# Reshaping an antibody against the RimM PRC barrel

This site on the PRC barrel domain of ribosome maturation factor RimM, from *Leptospira borgpetersenii* serovar Hardjo-bovis, posed a mixed chemical problem. Exposed loop backbone, which can form hydrogen bonds, lay beside hydrophobic and acidic side chains. An antibody had to cover the greasy surfaces without burying polar groups unpaired.

Target sequence: KDEFYVRDLIGLQAIDEFGKSLNWKLTDIQDNPAHPILVFSKSEEEEILIPFLHVFVGELNLEKKTIVLIQPELWN

Starting antibody Fv: VH: QVQLQQSGAELVKPGASVKISCKASGVTSTDYKSNWVKQRPGKGLEWIGQIDSESGETNYNGKFKGKATLTADKSSSTAYMQLSSLSSEDSAVYFCARLDLEDTDEMTEYWGQGTSVTVSS VL: DIQMTQTTSSLSASLGDRVTISCRASQDIRIFLNWYQQKPDGTVKLLIYYARVLRSGVPSRFSGSGSGTDYSLTISNLEQEDIATYFCQQILGTPLTFGGGTKLEIK

In silico complex, binder last:
């Protein structure tokens, strides 16, 4: 059971499974009728919405401020 | 194996109310959302609303506000939908669908077998 | 409300065929879309979630694709057991609306 305070996740930088930065920054976590949604800023005008499920979201590193995304091309 | 068992068919008169139950067995999760869906012949599927088992929070399709009331009994893993002031337009098969929120690996959703409600004069 | 349209209400195909069922949303739903199968006996199962991810236990001949407003369910190598009605559902926002369904028959 991995529990994180939502506020501790704001600001994480998205990386792919090889560690390469996607230049997406987690800015919000929103409720949804299904699963919580991770909201990433891609640019000032573009957001990426990813459901918070391990099929899409891998390891979090709060020390390095990174979050791994699995198959991130699905959401771009 | 998870199964959702809905209460049996209902034959009722106009103006009556019915309460449909949806009991889950084989589950270990207590954090889930129950969705309710109406299906009339030739009309496809209509989403009625959703209840969160933990908070009791409900969201209704505006078309069904005042018609449907959703409740859940977390201790018995049973969700309920009450339909009030029944008319012929309420004759349909009603499904419950349970989304397990404790499964964070993938989307785990099960459907009940459906409950037929027939409103006759 | 977000409207979901399945323009083809009925589709006939032969065993072994590749079949594609289309679903269109009235606005961008960001791949927040599920596909469901309803067998002739009325039972309903989730096949695909978030447009592309196959539910555990669903045969690999089922796949989903699309983005924005246009989505598709593809069944390769059609089998007798695939006789069913297929529904899309958007799950981006309430009310969680369904498409009208596409009934698949084997000729």

All structures and binding effects were modelled and scored by computer, not measured. Numbering ran sequentially along each chain, without an antibody numbering scheme. Each candidate was made from the best design so far, the baseline, and compared with it.

## VH glutamate 106 to tyrosine; VL tyrosine 50 to asparagine, leucine 96 to glutamine

VH Glu106 only grazed target Leu53, and VL Leu96 rested on target Pro33. VL Tyr50 hydrogen-bonded to the target's His35 and lay against its Pro51, Phe56 and Trp75.

The predicted effect was strongly negative, and the antibody could not be placed reliably. Trading two packing side chains for polar amides probably removed useful hydrophobic surface.

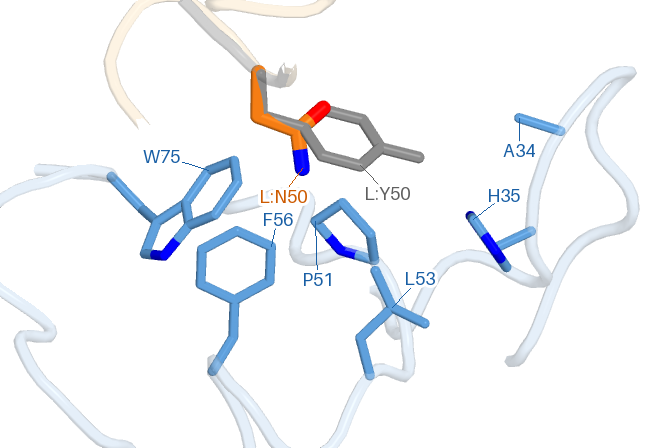
VL tyrosine 50 (gray) to asparagine (orange), laid onto the earlier pose, with target His35, Pro51, Phe56 and Trp75 (blue). These views use one predicted model apiece and draw its polar contacts as dashes; the text follows the consensus of the predictions, so the two can differ.

## VH leucine 99 to aspartate; VL leucine 92 to threonine, threonine 94 to lysine

All three original residues met one target loop: VH Leu99 touched Ala34, the VL Leu92 backbone hydrogen-bonded to Asn32, and VL Thr94 touched Pro33.

Computed binding went down sharply, with no dependable binding geometry. Two new charges beside alanine and proline may have been costly to strip of water.

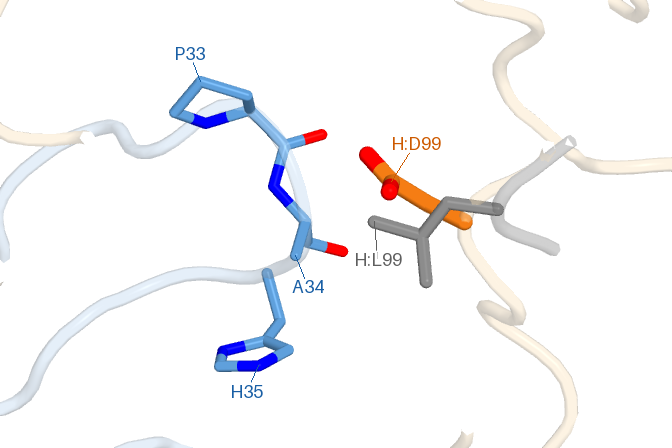
VH leucine 99 to aspartate, beside target Pro33, Ala34 and His35.

## VH leucine 99 to valine, aspartate 103 to serine; VL arginine 30 to lysine

VH Leu99 contacted target Ala34, while VH Asp103 skimmed target Leu53. VL Arg30 lay along target Leu49 and hydrogen-bonded to the backbone of target Glu47.

This candidate ranked lower. Valine and lysine preserved their packing, but the Glu47 bond disappeared, perhaps because lysine lacks arginine's reach. Elsewhere, VH Thr104 gained a hydrogen bond to target His54, while VL lost contacts with target Asn32, Pro51 and Leu74.

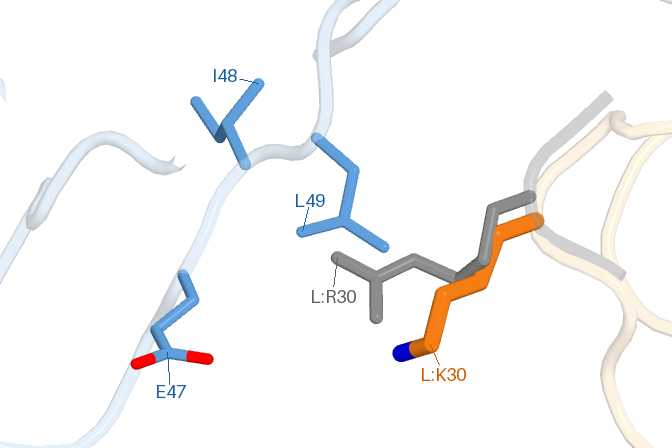
VL arginine 30 to lysine, with target Glu47, Ile48 and Leu49.

## VH aspartate 103 to lysine; VL leucine 96 to tyrosine

VH Asp103 had marginal contact with target Leu53, whereas VL Leu96 sat directly against target Pro33.

The pair was far inferior by the score. The lysine only brushed target His35. The tyrosine still met Pro33, but VH Gln50 lost its hold on that proline, and VH Lys33 lost its bond to target Asn32. The larger ring may have crowded the loop away from VH.

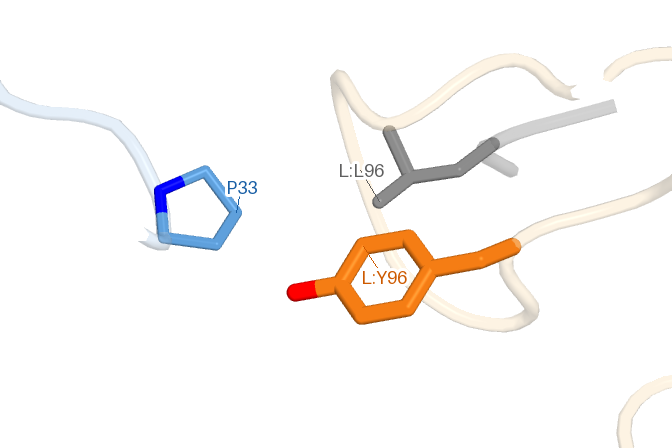
VL leucine 96 to tyrosine, next to target Pro33.

## VL arginine 52 to lysine, valine 53 to leucine

These neighbors faced hydrophobic side chains, VL Arg52 lying against target Leu74 and VL Val53 against target Phe56.

Computed binding went up, and both changes entered the baseline. The lysine hardly reached Leu74, the leucine kept the Phe56 contact, and VH Thr104 gained a hydrogen bond to target His54. Leucine may have covered the aromatic ring better, although neither change was tested alone.

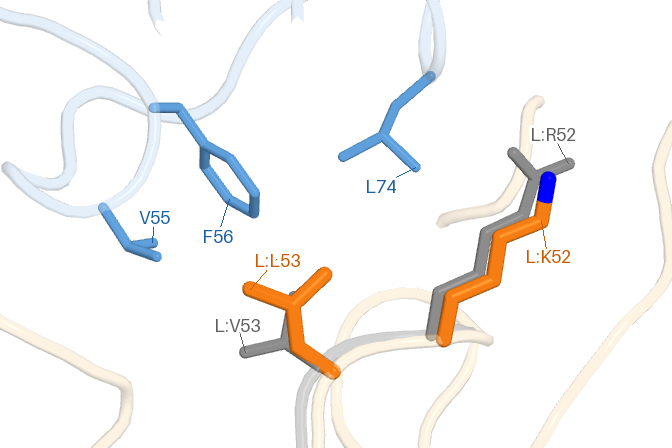
VL valine 53 to leucine and arginine 52 to lysine, with target Val55, Phe56 and Leu74.

## VH glutamine 50 to tryptophan; VL isoleucine 31 to glutamine, leucine 92 to aspartate

VH Gln50 held target Pro33 through packing and a hydrogen bond to its backbone. VL Ile31 covered target Leu74 and Trp75, and the VL Leu92 backbone bonded to target Asn32.

The candidate ranked much lower. Neither tryptophan nor aspartate made lasting contact, and VL Gln31 traded packing for a hydrogen bond to the Leu74 backbone. New VH contacts with target Ala34 and His35 apparently could not compensate.

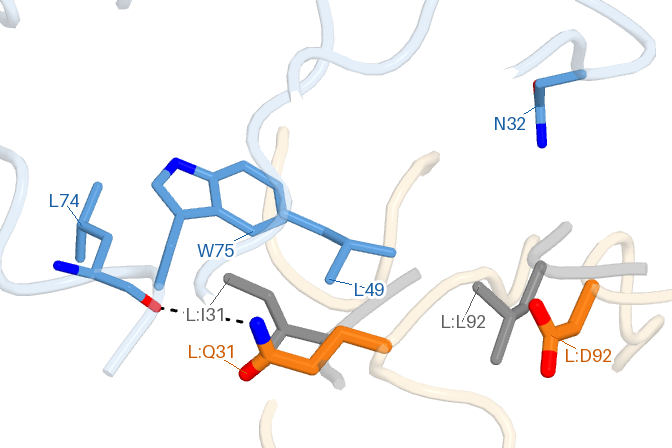
VL isoleucine 31 to glutamine and leucine 92 to aspartate, with target Asn32, Leu49, Leu74 and Trp75.

## VH methionine 107 to valine; VL isoleucine 91 to phenylalanine, leucine 92 to phenylalanine

VH Met107 leaned on target His35, and both VL residues hydrogen-bonded through their backbones to target Asn32.

A large negative effect was predicted. VL Phe91 kept its bond and added packing against target Ala34, but VL Phe92 lost its bond, the valine scarcely reached His35, and VH Lys33 released Asn32. Two adjacent rings may have disturbed the fit around this loop.

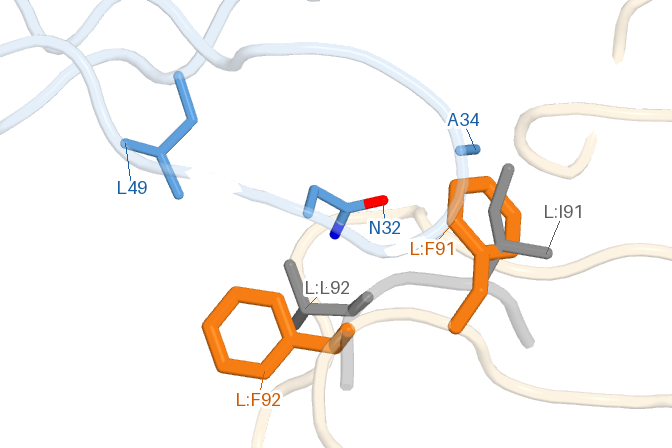
VL isoleucine 91 and leucine 92 to phenylalanine, with target Asn32, Ala34 and Leu49.

## VL isoleucine 31 to methionine, tyrosine 49 to histidine, tyrosine 50 to lysine

VL Ile31 touched target Leu74 and Trp75, and the framework residue VL Tyr49 grazed target Leu53 and Val55. In this baseline, VL Tyr50 nestled among target Pro51, Leu53, Phe56 and Trp75.

Computed binding went down steeply, and no credible complex emerged. A flexible, charged lysine was probably a poor substitute for a ring in that hydrophobic patch.

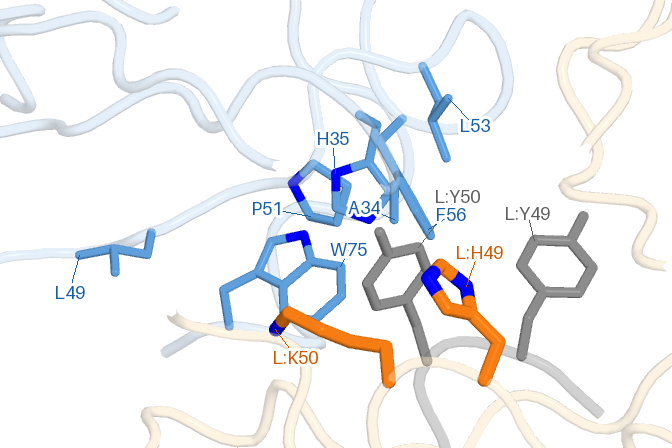
VL tyrosine 50 to lysine and tyrosine 49 to histidine, with target Pro51, Leu53, Phe56 and Trp75.

## VL tyrosine 50 to leucine, lysine 52 to asparagine

VL Tyr50 occupied the same patch, while VL Lys52 made only glancing contact with target Leu74.

By the score, this candidate was greatly inferior, and its placement was uncertain. Since the lysine had touched so little, the tyrosine's removal was the likelier cause, suggesting that hydrophobicity without a broad, flat ring was insufficient.

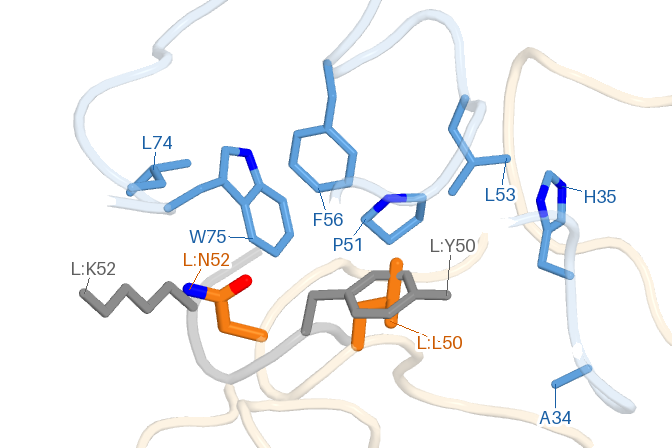
VL tyrosine 50 to leucine and lysine 52 to asparagine, with target Pro51, Phe56, Leu74 and Trp75.

## VH lysine 33 to methionine; VL isoleucine 31 to valine, tyrosine 50 to serine

VH Lys33 hydrogen-bonded to the target backbone at Asn32 and Pro33. VL Ile31 and Tyr50 covered the hydrophobic surface around target Trp75.

The result ranked far lower and had no reliable pose. Methionine could not donate lysine's hydrogen bonds, and the smaller VL side chains probably left gaps.

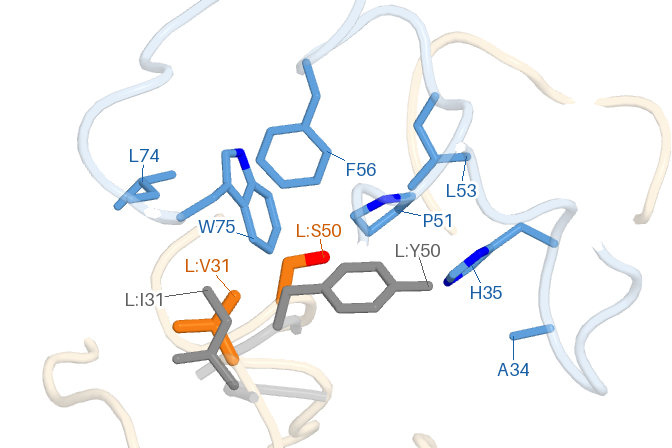
VL tyrosine 50 to serine and isoleucine 31 to valine, with target Pro51, Phe56, Leu74 and Trp75.

## VH glutamate 57 to lysine; VL leucine 96 to valine

VH Glu57 had no consistent partner on the target, and VL Leu96 touched target Pro33.

The predicted effect was positive, so both changes were carried forward. VH Lys57 formed a salt bridge with target Asp31, and valine retained the proline contact, although VL Leu92 lost its bond to target Asn32. Reversing the charge near an aspartate plausibly helped, but valine may also have contributed. Unlike the earlier glutamine and tyrosine, it was both compact and nonpolar.

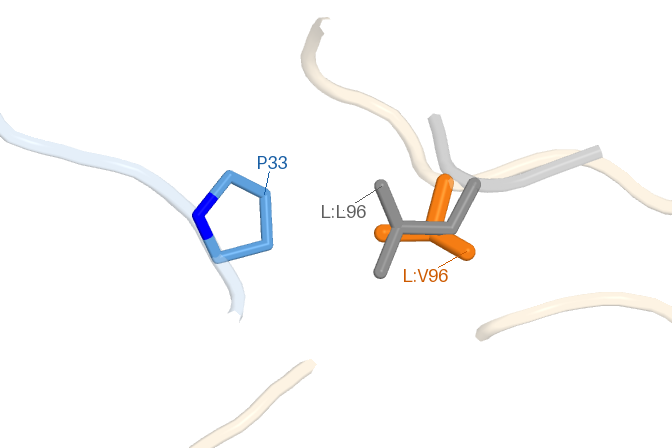
VL leucine 96 to valine, beside target Pro33.

## VH threonine 104 to leucine; VL glycine 93 to serine

VH Thr104 rested on target Leu53 and shared a backbone-to-backbone hydrogen bond with target His54. VL Gly93 lightly touched target Pro33.

Computed binding was essentially unchanged, and the baseline stayed. Leucine kept threonine's contacts and added packing against His54, while serine found no steady partner. Gains elsewhere may have been offset by losses, including VL packing against target Trp75.

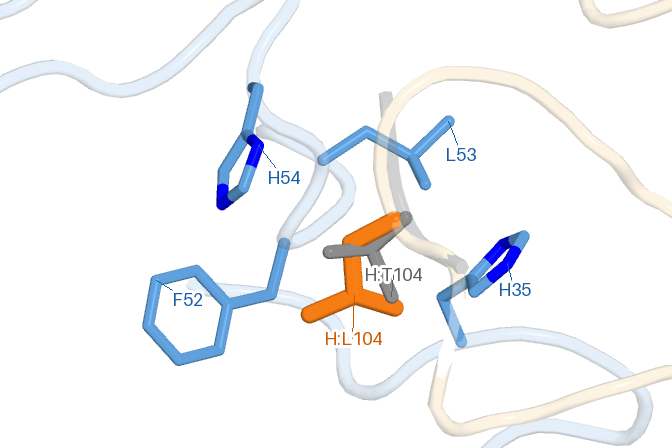
VH threonine 104 to leucine, with target His35, Phe52, Leu53 and His54.

## VH lysine 33 to tyrosine, aspartate 103 to lysine, threonine 104 to leucine

VH Lys33 now bonded to the target backbone at Asn32 and Ala34. VH Asp103 had no stable contact, and VH Thr104 still engaged target Leu53 and His54.

This candidate was superior by the score and became the baseline. Tyrosine exchanged the hydrogen bonds for packing against target Pro33 and Ala34. Leucine kept the backbone bond and spanned target Phe52, Leu53 and His54, and VL Tyr49 also settled against target Leu53. VH Lys103 made no steady contact.

Aromatic rings often pack well against proline, which may explain part of the gain. The credit could not be divided, however, and the same leucine had just appeared in a neutral candidate.

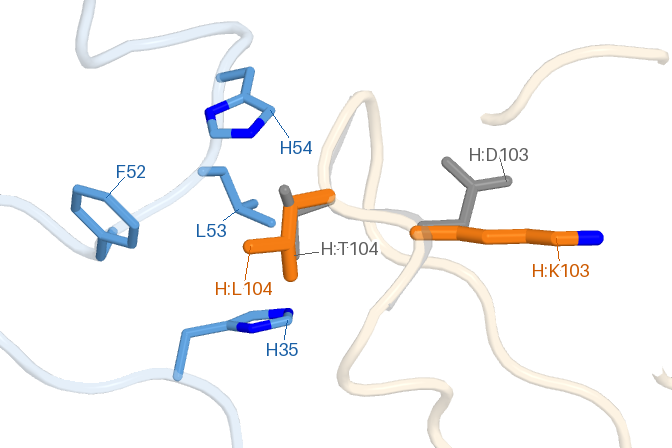
VH threonine 104 to leucine and aspartate 103 to lysine, with target His35, Phe52, Leu53 and His54.

## VL arginine 30 to glutamate, tyrosine 50 to proline

VL Arg30 engaged the target's Glu47 backbone and Leu49, while VL Tyr50 remained in its hydrophobic patch.

The predicted effect was severely negative, leaving no trustworthy pose. Glutamate could not donate arginine's hydrogen bond and may have been repelled by Glu47, while proline removed the aromatic ring.

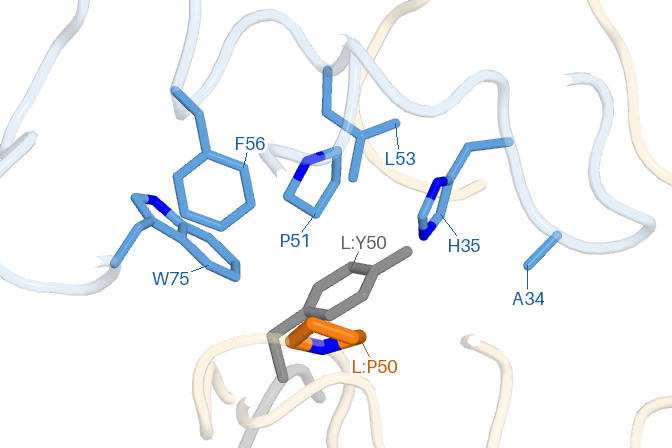
VL tyrosine 50 to proline, with target Pro51, Leu53, Phe56 and Trp75.

## VH glutamine 50 to isoleucine; VL phenylalanine 32 to methionine

VH Gln50 both touched and hydrogen-bonded to target Pro33. VL Phe32 bridged target Ile37, Leu49, Pro51 and Trp75.

Together the changes ranked far lower, and the complex could not be modelled with confidence. Losing the amide's hydrogen bond, the ring's broad packing, or both could have been responsible.

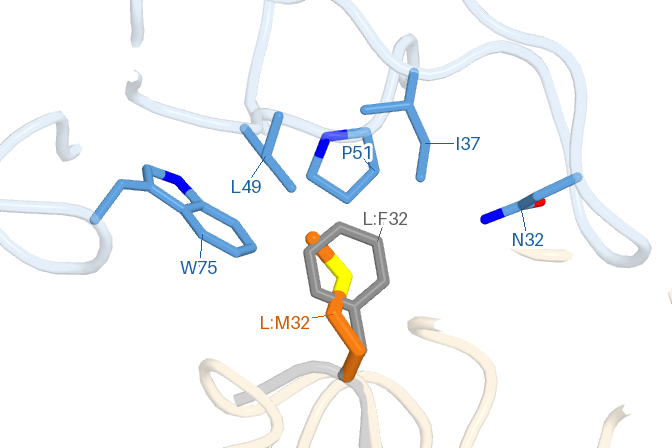
VL phenylalanine 32 to methionine, with target Ile37, Leu49, Pro51 and Trp75.

## VL arginine 30 to leucine, tyrosine 50 to proline

VL Arg30 contacted target Glu47 and Leu49, and VL Tyr50 lay among target Pro51, Leu53, Phe56 and Trp75.

Computed binding again went far down, with no settled pose. Using uncharged leucine in place of the earlier glutamate brought no rescue, which pointed toward the proline, although both candidates also lacked the arginine.

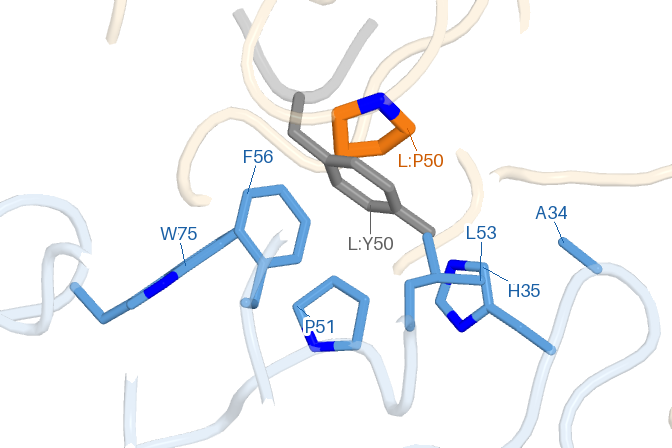
VL tyrosine 50 to proline, near target His35, Pro51, Phe56 and Trp75.

## The final design and what the target favored

The best design ranked far higher than the start and had a confidently predicted interface. In VH it carried lysine 33 to tyrosine, glutamate 57 to lysine, aspartate 103 to lysine and threonine 104 to leucine. In VL it carried arginine 52 to lysine, valine 53 to leucine and leucine 96 to valine.

Final sequence: VH: QVQLQQSGAELVKPGASVKISCKASGVTSTDYYSNWVKQRPGKGLEWIGQIDSESGKTNYNGKFKGKATLTADKSSSTAYMQLSSLSSEDSAVYFCARLDLEKLDEMTEYWGQGTSVTVSS VL: DIQMTQTTSSLSASLGDRVTISCRASQDIRIFLNWYQQKPDGTVKLLIYYAKLLRSGVPSRFSGSGSGTDYSLTISNLEQEDIATYFCQQILGTPVTFGGGTKLEIK

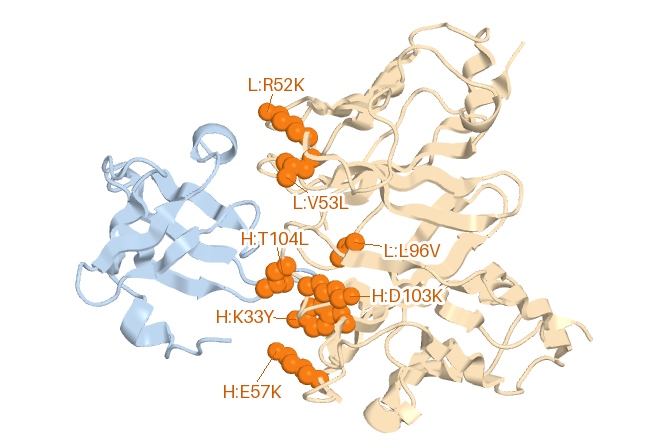
The final complex, with the target pale blue, the antibody pale orange and changed side chains as orange spheres.

Because changes always came in groups, preferences at single positions remained inferences. On the target's hydrophobic face, the predictions favored aromatic rings at VL Phe32 and Tyr50, flanked by aliphatic VL Ile31 and Leu53, with VL Arg30 reaching the target's Glu47 backbone. VH Leu104 combined nonpolar packing with a backbone bond to target His54.

Around target Pro33, they favored aromatic VH Tyr33, the hydrogen-bonding amide of VH Gln50, and compact VL Thr94 and Val96. Nearby, nonpolar VH Leu99 covered target Ala34 and His35, the VL Ile91 backbone held target Asn32, and positive VH Lys57 paired with target Asp31.

The predictions disfavored every candidate that replaced VL Tyr50, Phe32 or Arg30, or VH Gln50. They also argued against new charges pressed onto target Pro33 and Ala34, and against a bulky or polar side chain at VL position 96.